# Antibody variants against a BLUF domain-containing protein

The target was a BLUF domain-containing protein from Bacteroidota.

Target sequence: MGKLYHLVYSSKRAPHCSDEEIKKILASCKKNNPLENVTGILIHSDNRFIQYIEGDKNILKLYDKIKEDDRHYNVRLLGYRTIKNRIFPSWQMGFKNIEKLGFNTDISKEDIVIFNNMINGDTPEQNIGISLLKRFFEKA

Starting Fv, numbered sequentially along each chain: VH: EVQLVESGAEVKKPGSSVKVSCKASGYTFDDYAIHWVRQAPGQGLEWMGGIIIFLDFAYYAQKFQGRVTITADESTSTAYMELSSLRSEDTAVYYCARPLSWDPPHFAVWGQGTTVTVSS VL: QSALTQPASVSGSLGQSVTISCTGTSSDVEDLEFVSWYQQHPGKAPNLMIYEDKRASGVSNRFSGSKSGNTASLTISGLQAEDEADYYCSSYSENDEVVFGGGTKLTVL

The predicted pose of the binder on its target:
């Protein structure tokens, strides 16, 4: 059994990355993330992304592909570390538009509860990646 | 050339505070974290904490939580570390350091160090 | 007190090779992650030599790093007088903290 990691990055949304492009990103995550046992959440605004990813050490290779995606730029790796437990144990990526209520994707009720607990500081486990997500959400 | 230049040596009494500055040049200040590492006389290196500047988000070693505050001023490209409630065992050289990238923190650039002496 | 154990000192003759070890000592550490090696001459700031399995910019190919499980190794070949210094490893702890080893004084004979 390999180690579990998380990875957190932020980036600027490219001008050509329309809401339609966001939907394409979601479709790709729904297709590919279960096959690679990748979980997490993408938080987006009109001009920024922050993404929290969980998986084995191969998520760094996923990040290398994410860096080359032209739908964003100024990609900053904020954290890449081992963790004991997944925060988002669902097998697909959550999508959250920070400027709107609710989630803009189908996400399980369990994951919505986990997200809300994380934002309120109620998760049973805290790590630097979660702290960075909270900070990014607060500055929006 | 990438440089980190720290403030001058300090002599402090127990119970007081010290604030060390670290001025960065030669790169875009908010593209990197700044960390603080200290070294007591004849001792090894000890990590104190760091700051992700564009988020204004500092995090600390548990040993120093509650006594250390790390901040940054983007307009002057300067990071600060303030250590309060000083004790004699806080006598050390205090370094600021910049990693190669945000994380993992492989500290590629170091300040020259600031000697802080705590004596009564 | 460090969660990473290094020998207090090692020595070698000019032109020889030495290896400095860095071992995780906590039961919580199964493998070392993101290891760095620093060289420090007296009165100077530390200087990054090795990060993971890579040399930092400008570092001689006489320096190399490796890792197996919870032990990292710094190997210095072709020892020169200027290699005499203190050497520190670093890694992460279980608490998302950077930890340093206690340091190794290298003496060149």
């Amino acid at each position: 059994m390999g180690k579990l990691y998380h990875l957190v990055y932020s980036s600027k949304r490219a001008p050509h990355c329309s809401d339609e492009e966001i939907k394409k990103i979601l479709a790709s995550c729904k297709k590919n993330n279960p096959l690679e046992n990748v979980t997490g959440i993408l938080i987006h605004s009109d001009n920024r992304f922050i993404q929290y990813i969980e998986g084995d050490k191969n998520i760094l290779k996923l990040y290398d592909k994410i860096k080359e995606d032209d739908r964003h730029y100024n990609v900053r790796l904020l954290g890449y570390r081992t963790i004991k437990n997944r925060i988002f144990p669902s097998w697909q990526m959550g999508f959250k538009n920070i400027e709107k209520l609710g989630f803009n994707t189908d996400i399980s009720k369990e994951d919505i509860v986990i997200f809300n607990n994380m934002i309120n500081g109620d998760t049973p486990e805290q790590n630097i990646g979660i702290s960075l997500l909270k900070r990014f959400f607060e500055k929006a | 050339e990438v440089q980190l230049v720290e403030s001058g040596a300090e002599v402090k009494k127990p119970g007081s505070s010290v604030k060390v500055s670290c001025k960065a040049s030669g790169y875009t200040f908010d593209d990197y974290a700044i960390h603080w590492v200290r070294q007591a006389p004849g001792q090894g290196l000890e990590w104190m904490g760091g700051i992700i500047i564009f988020l204004d988000f500092a995090y600390y070693a548990q040993k120093f939580q509650g006594r250390v505050t790390i901040t940054a001023d983007e307009s002057t490209s300067t990071a600060y570390m303030e250590l309060s409630s000083l004790r004699s065992e806080d006598t050390a050289v205090y370094y600021c350091a910049r990693p190669l990238s945000w994380d993992p923190p492989h500290f590629a650039v170091w300040g020259q160090g600031t000697t802080v002496t705590v004596s009564s | 007190q460090s969660a990473l154990t290094q020998p207090a000192s090692v020595s070698g003759s000019l032109g020889q090779s030495v290896t400095i070890s860095c071992t995780g000592t906590s039961s919580d550490v199964e493998d070392l992650e993101f290891v760095s090696w620093y060289q420090q001459h007296p009165g100077k700031a530390p200087n990054l030599m090795i990060y993971e399995d890579k040399r930092a910019s400008g570092v001689s190919n006489r320096f190399s790093g490796s890792k197996s499980g919870n032990t990292a190794s710094l190997t210095i070949s072709g020892l020169q007088a200027e290699d005499e210094a203190d050497y520190y490893c670093s890694s992460y702890s279980e608490n998302d903290e950077v930890v340093f080893g206690g340091g190794t004084k290298l003496t060149v004979l």

All structures and binding effects here were computed and would need confirming by experiment.

## 1. VL D31Y

VL D31Y was flagged for a predicted loss of affinity. The CDR-L1 aspartate had lain against target K3, making a salt bridge and a backbone hydrogen bond. The tyrosine variant could not be placed reliably, but a bulky, neutral ring was presumably a poorer partner for the lysine.

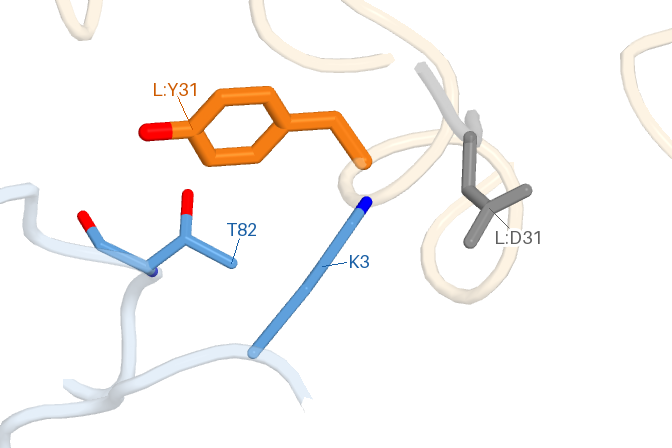
VL D31Y overlaid on the earlier pose near target K3 and T82, with the old side chain gray, the new one orange and target residues blue. Dashes in these pictures mark polar contacts in a single prediction; the text counts only contacts that most of the models share.

## 2. VL Y92D

The substitution VL Y92D left predicted binding about the same. The CDR-L3 tyrosine had rested against target R81; aspartate kept that contact and added a salt bridge, while VH F54 picked up target R48. The cost of desolvating the new charge may have offset these gains, and the tyrosine stayed.

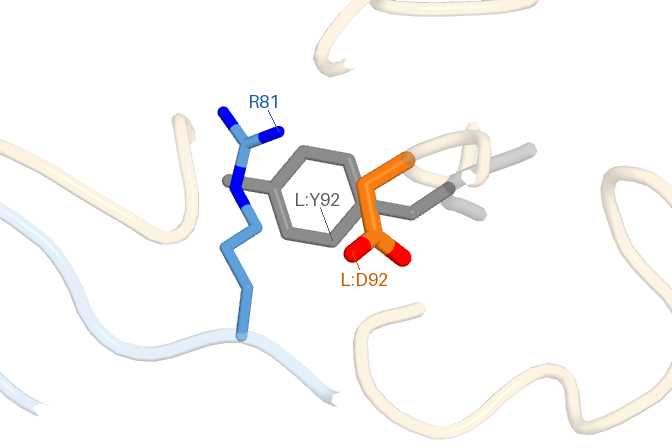
VL Y92D beside target R81.

## 3. VH F54G

The VH F54G variant's modelled engagement with the target faded sharply. The CDR-H2 phenylalanine had packed against target R76 and L78, and without it no dependable pose emerged. Glycine removed the entire side chain, probably leaving that patch uncovered.

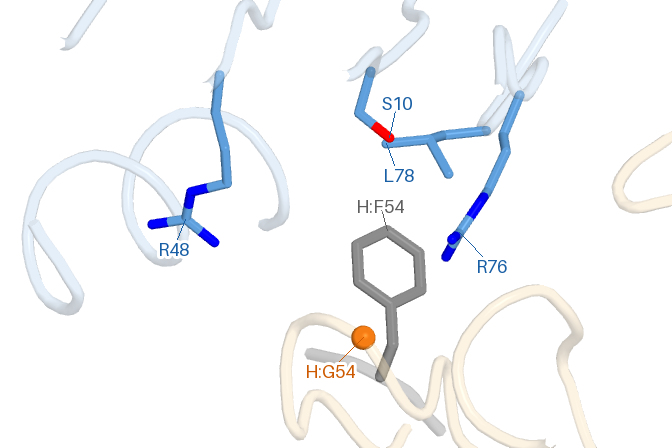
VH F54G with target S10, R48, R76 and L78.

## 4. VL D31R

VL D31R appeared, in the predictions, to impair binding. It put a positive charge where aspartate had paired with target K3. Repulsion was a plausible cause, although the complex was too uncertain to show it.

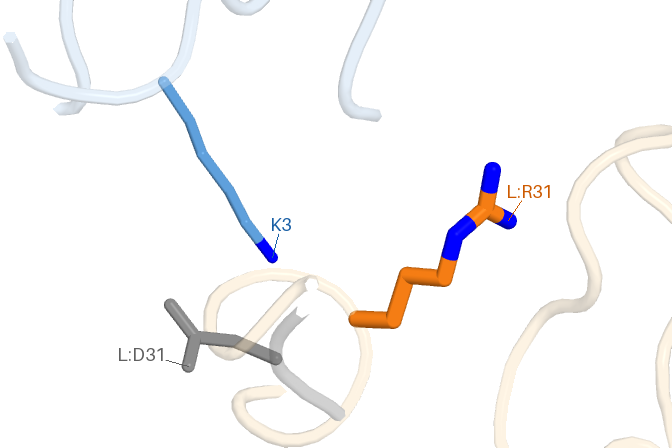
VL D31R superimposed on the earlier pose beside target K3.

## 5. VH D30W

When VH D30W went into the binder, predicted affinity fell. This CDR-H1 aspartate had only grazed target R76, and the variant had no reliable pose, so the contacts did not explain the loss.

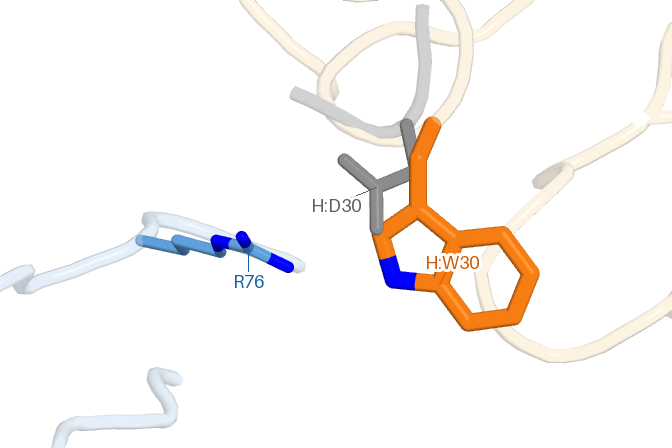
VH D30W near target R76.

## 6. VH F57N

VH F57N drew a flag for a large predicted affinity loss. The CDR-H2 ring had sat against target I128, S131, L132 and R135, along the face of a helix. The variant could not be docked with confidence; a short, polar amide was probably a poor match for that partly hydrophobic surface.

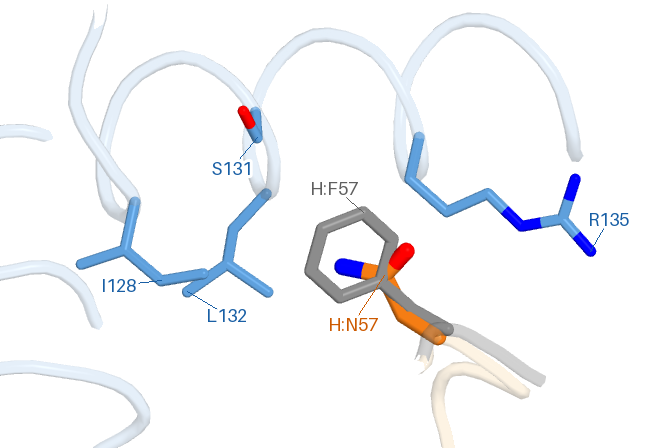
VH F57N laid onto the earlier pose against target I128, S131, L132 and R135.

## 7. VH F54H

With VH F54H, the computed outcome was a steep decline in binding. Histidine kept a ring where phenylalanine had met target R76 and L78, yet gave no trustworthy pose. A smaller, more polar ring apparently could not supply the same packing.

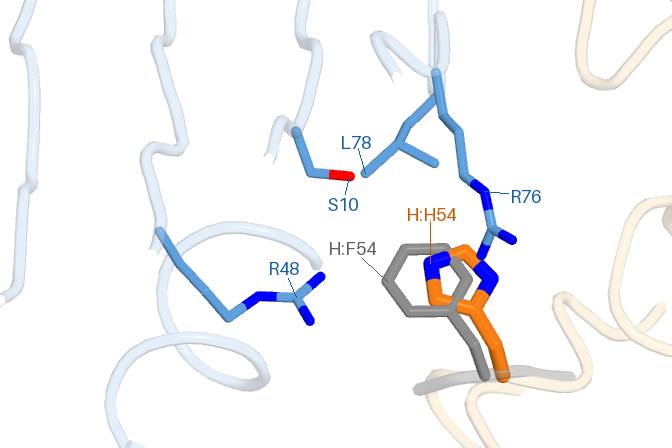
VH F54H among target S10, R48, R76 and L78.

## 8. VH F57V

The VH F57V variant was predicted to engage the target far more weakly, and its placement was uncertain. Valine preserved hydrophobicity, but its short, branched side chain probably could not span the helix from target I128 to R135 as phenylalanine had.

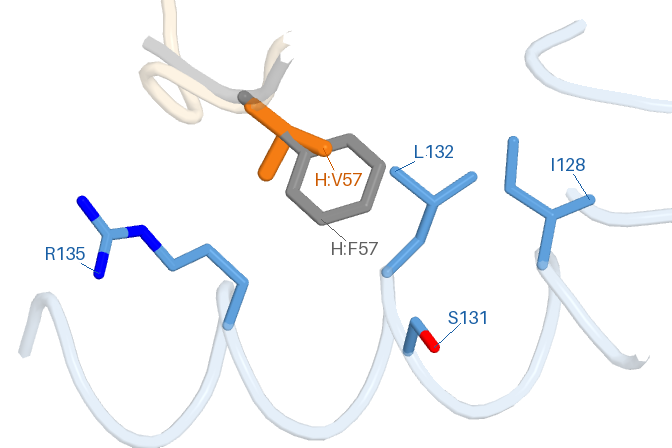
VH F57V facing target I128, S131, L132 and R135.

## 9. VH F54Q

VH F54Q appeared to weaken modelled binding. Glutamine presumably could not reproduce the ring's nonpolar contact with target R76 and L78. The loss was milder than with glycine or histidine, but without a credible pose that difference remained unexplained.

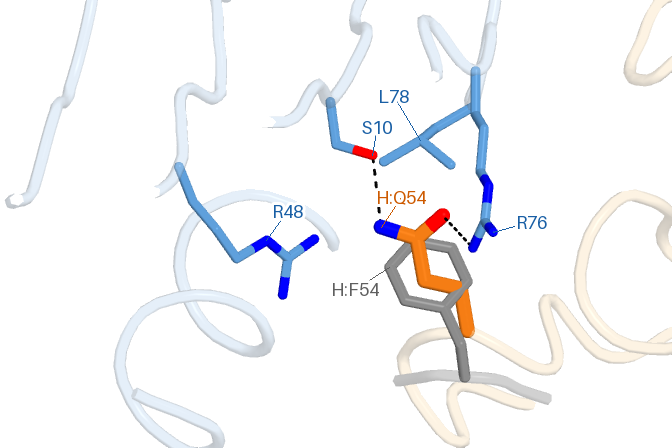
VH F54Q with target S10, R48, R76 and L78.

## 10. VH L55G

Putting VH L55G into the binder lowered predicted affinity greatly. The CDR-H2 leucine had leaned on target R135 and F136, with a backbone hydrogen bond to that arginine. No convincing pose remained, perhaps because glycine both removed the packing and loosened the loop.

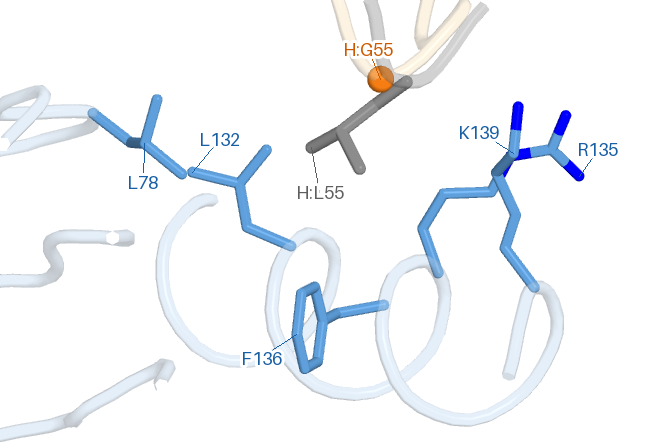
VH L55G overlaid on the earlier pose near target L78, L132, R135, F136 and K139.

## 11. VH S101K

VH S101K was flagged for a predicted gain in affinity. The CDR-H3 serine had made no consistent contact, whereas the longer lysine reached target N74, packing against it and forming a hydrogen bond.

The pose also shifted. VH D31 moved its salt bridge from target R76 to K12 and gained a backbone hydrogen bond to target R76. VH I52 met target L78 as VH F54 left it, and VH W102 lost target R76. The benefit could have come from the lysine's reach, the rearrangement or both. This variant became the working design.

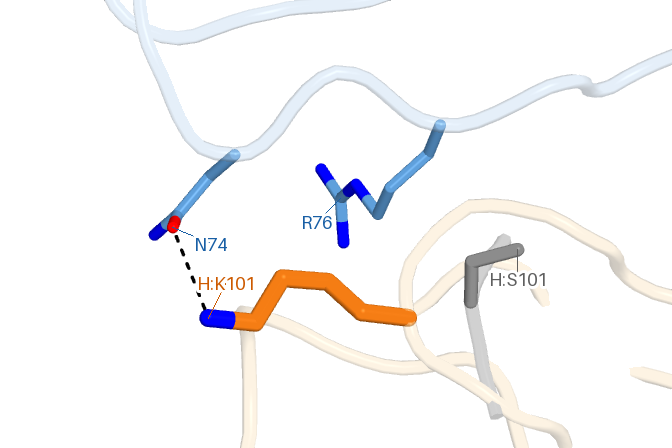
VH S101K near target N74 and R76, with the old binder laid onto the new pose.

## 12. VH F57T

Making the substitution VH F57T brought a large decline in computed binding and left the pose unresolved. Like asparagine and valine, threonine lacked the broad ring that had covered the target helix. Similar losses with polar and nonpolar replacements suggested that size and shape mattered here.

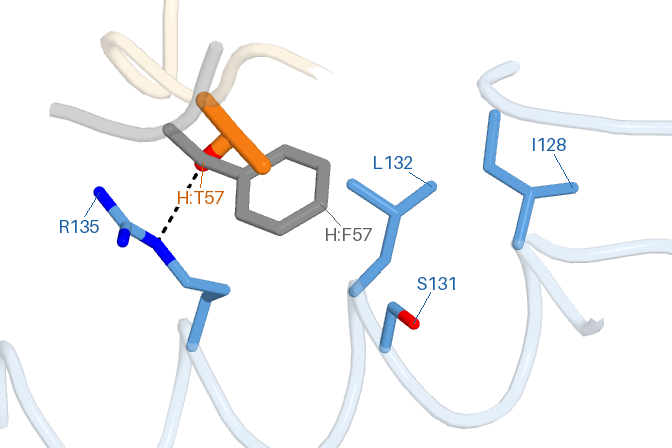
VH F57T against target I128, S131, L132 and R135.

## 13. VH F54A

The VH F54A variant's predicted hold on the target weakened greatly. In the working design, the ring had nestled among target S10, R48, R76 and F136. A methyl group was probably too small to fill that space, and no secure pose was found.

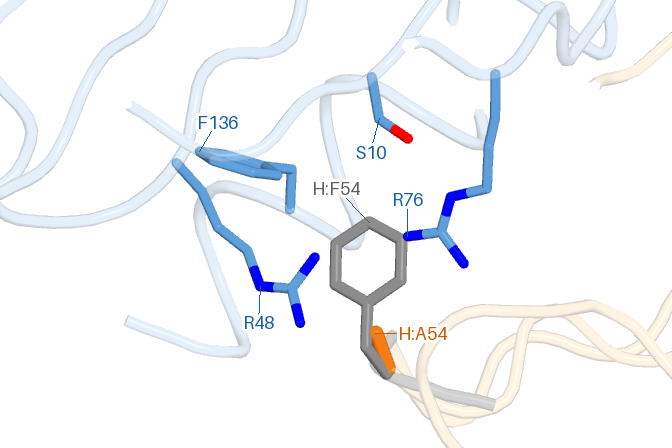
VH F54A superimposed on the earlier pose among target S10, R48, R76 and F136.

## 14. VH D103F

VH D103F appeared to improve modelled binding. This CDR-H3 aspartate had paired with target R81 at the start but had no stable contact in the working design. Phenylalanine lay along target L77, L78, G79 and Y80, plausibly replacing an idle charge with useful packing on the strand.

The pose moved again. VH D31 returned its salt bridge from target K12 to R76 and lost its backbone hydrogen bond there. VH W102 regained target R76, VL D96 hydrogen-bonded to the backbone of target I128, and VH F54 lost target F136. The substitution was carried forward alongside VH S101K.

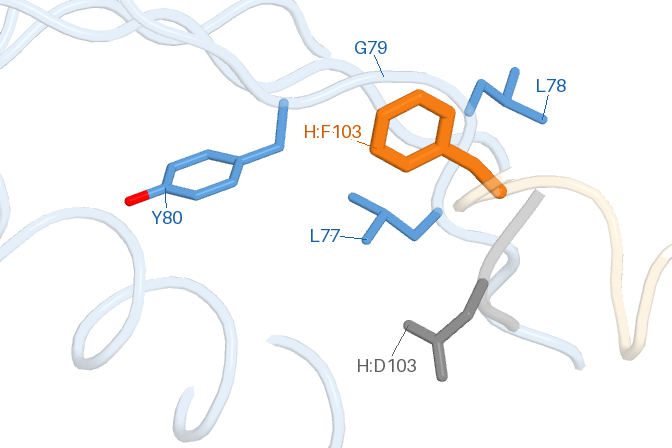
VH D103F along target L77, L78, G79 and Y80, with the old binder laid onto the new pose.

## 15. VL E94Y

When VL E94Y was introduced, predicted affinity roughly held. The CDR-L3 glutamate's salt bridge with target K84 gave way to packing against target T82 and K84 and a hydrogen bond to that threonine. The backbone hydrogen bond to target R81 persisted, and VL E33 also met target T82. The trade seemed even and was not kept.

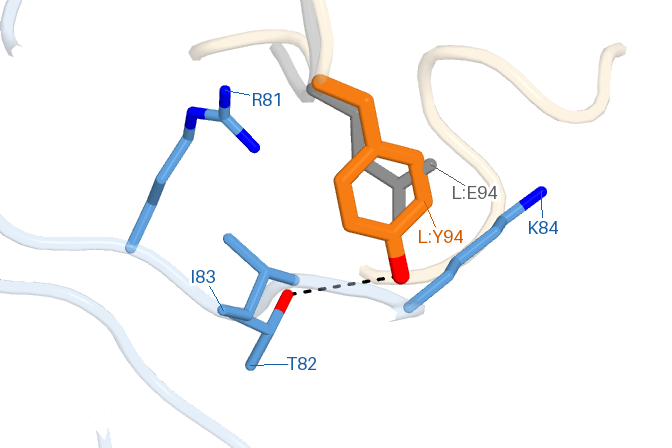
VL E94Y beside target R81, T82, I83 and K84.

## 16. VL D31Q

VL D31Q registered as roughly neutral for predicted affinity. By now the aspartate only brushed target K3. Glutamine packed against that lysine and hydrogen-bonded to it, while VL E30 gained a salt bridge with target K84. The charge thus seemed dispensable in this pose, which differed from the one in which tyrosine and arginine were tried. The working design retained aspartate.

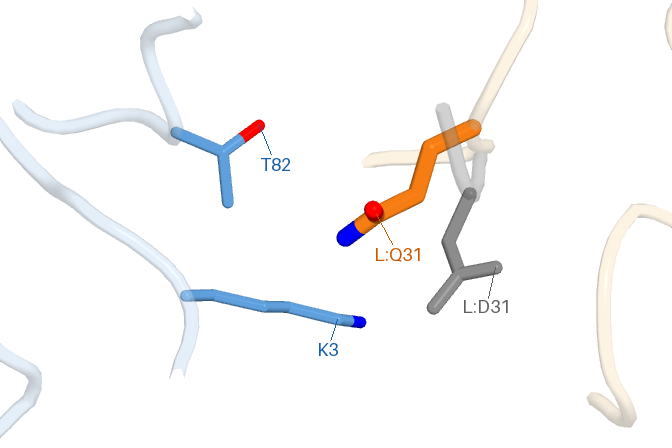
VL D31Q near target K3 and T82, with the old binder laid onto the new pose.

## 17. VH W102D

The VH W102D variant's engagement with the target was predicted to strengthen. The CDR-H3 tryptophan had rested on target R76 and L78; aspartate kept the leucine contact and formed a salt bridge with the arginine. VH D31 gave up its own salt bridge there, and both it and VH D30 gained backbone hydrogen bonds to target R76. This polar arrangement probably suited the arginine better than the indole had, and the substitution was kept.

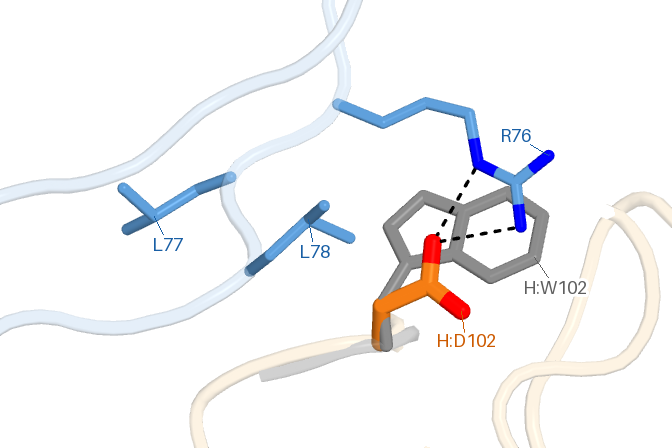
VH W102D with target R76, L77 and L78.

## What the target wants from a binder

The best design carried VH S101K/W102D/D103F. Its modelled interface was confident, and it was predicted to bind far better than the start.

Final sequence: VH: EVQLVESGAEVKKPGSSVKVSCKASGYTFDDYAIHWVRQAPGQGLEWMGGIIIFLDFAYYAQKFQGRVTITADESTSTAYMELSSLRSEDTAVYYCARPLKDFPPHFAVWGQGTTVTVSS VL: QSALTQPASVSGSLGQSVTISCTGTSSDVEDLEFVSWYQQHPGKAPNLMIYEDKRASGVSNRFSGSKSGNTASLTISGLQAEDEADYYCSSYSENDEVVFGGGTKLTVL

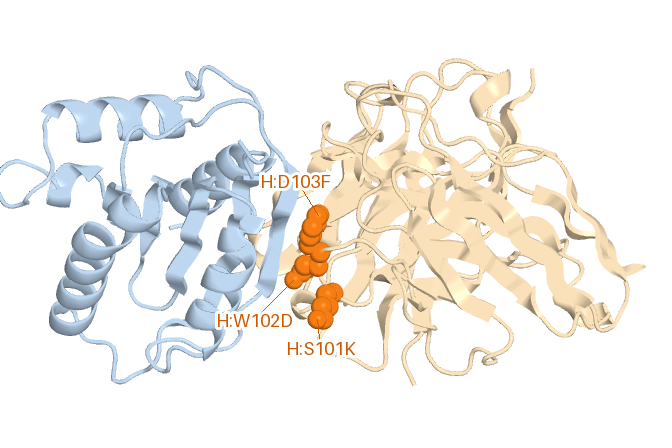
The final complex, with the target pale blue, the binder pale orange and the VH S101K/W102D/D103F side chains as orange spheres.

The predictions favored large hydrophobic side chains in CDR-H2: VH F54 against the target strands around R76 and L78, VH L55 against target F136, and VH F57 along the helix. In CDR-H3, they favored an acid at VH 102 for target R76 and an aromatic ring at VH 103 for target L77 through Y80. Lysine was preferred to serine at VH 101, although its contact with target N74 did not persist in the final model.

Acidic residues met other basic groups: VH D56 paired with target R135, VL D96 with target R81, and VL D31 with target K3. Extra contacts from VL substitutions brought no clear predicted benefit. Above all, the predictions argued against smaller or more polar replacements for VH F54 and F57, and against glycine at VH 55. Tryptophan at VH 30 and tyrosine or arginine at VL 31 were also disfavored in the starting design.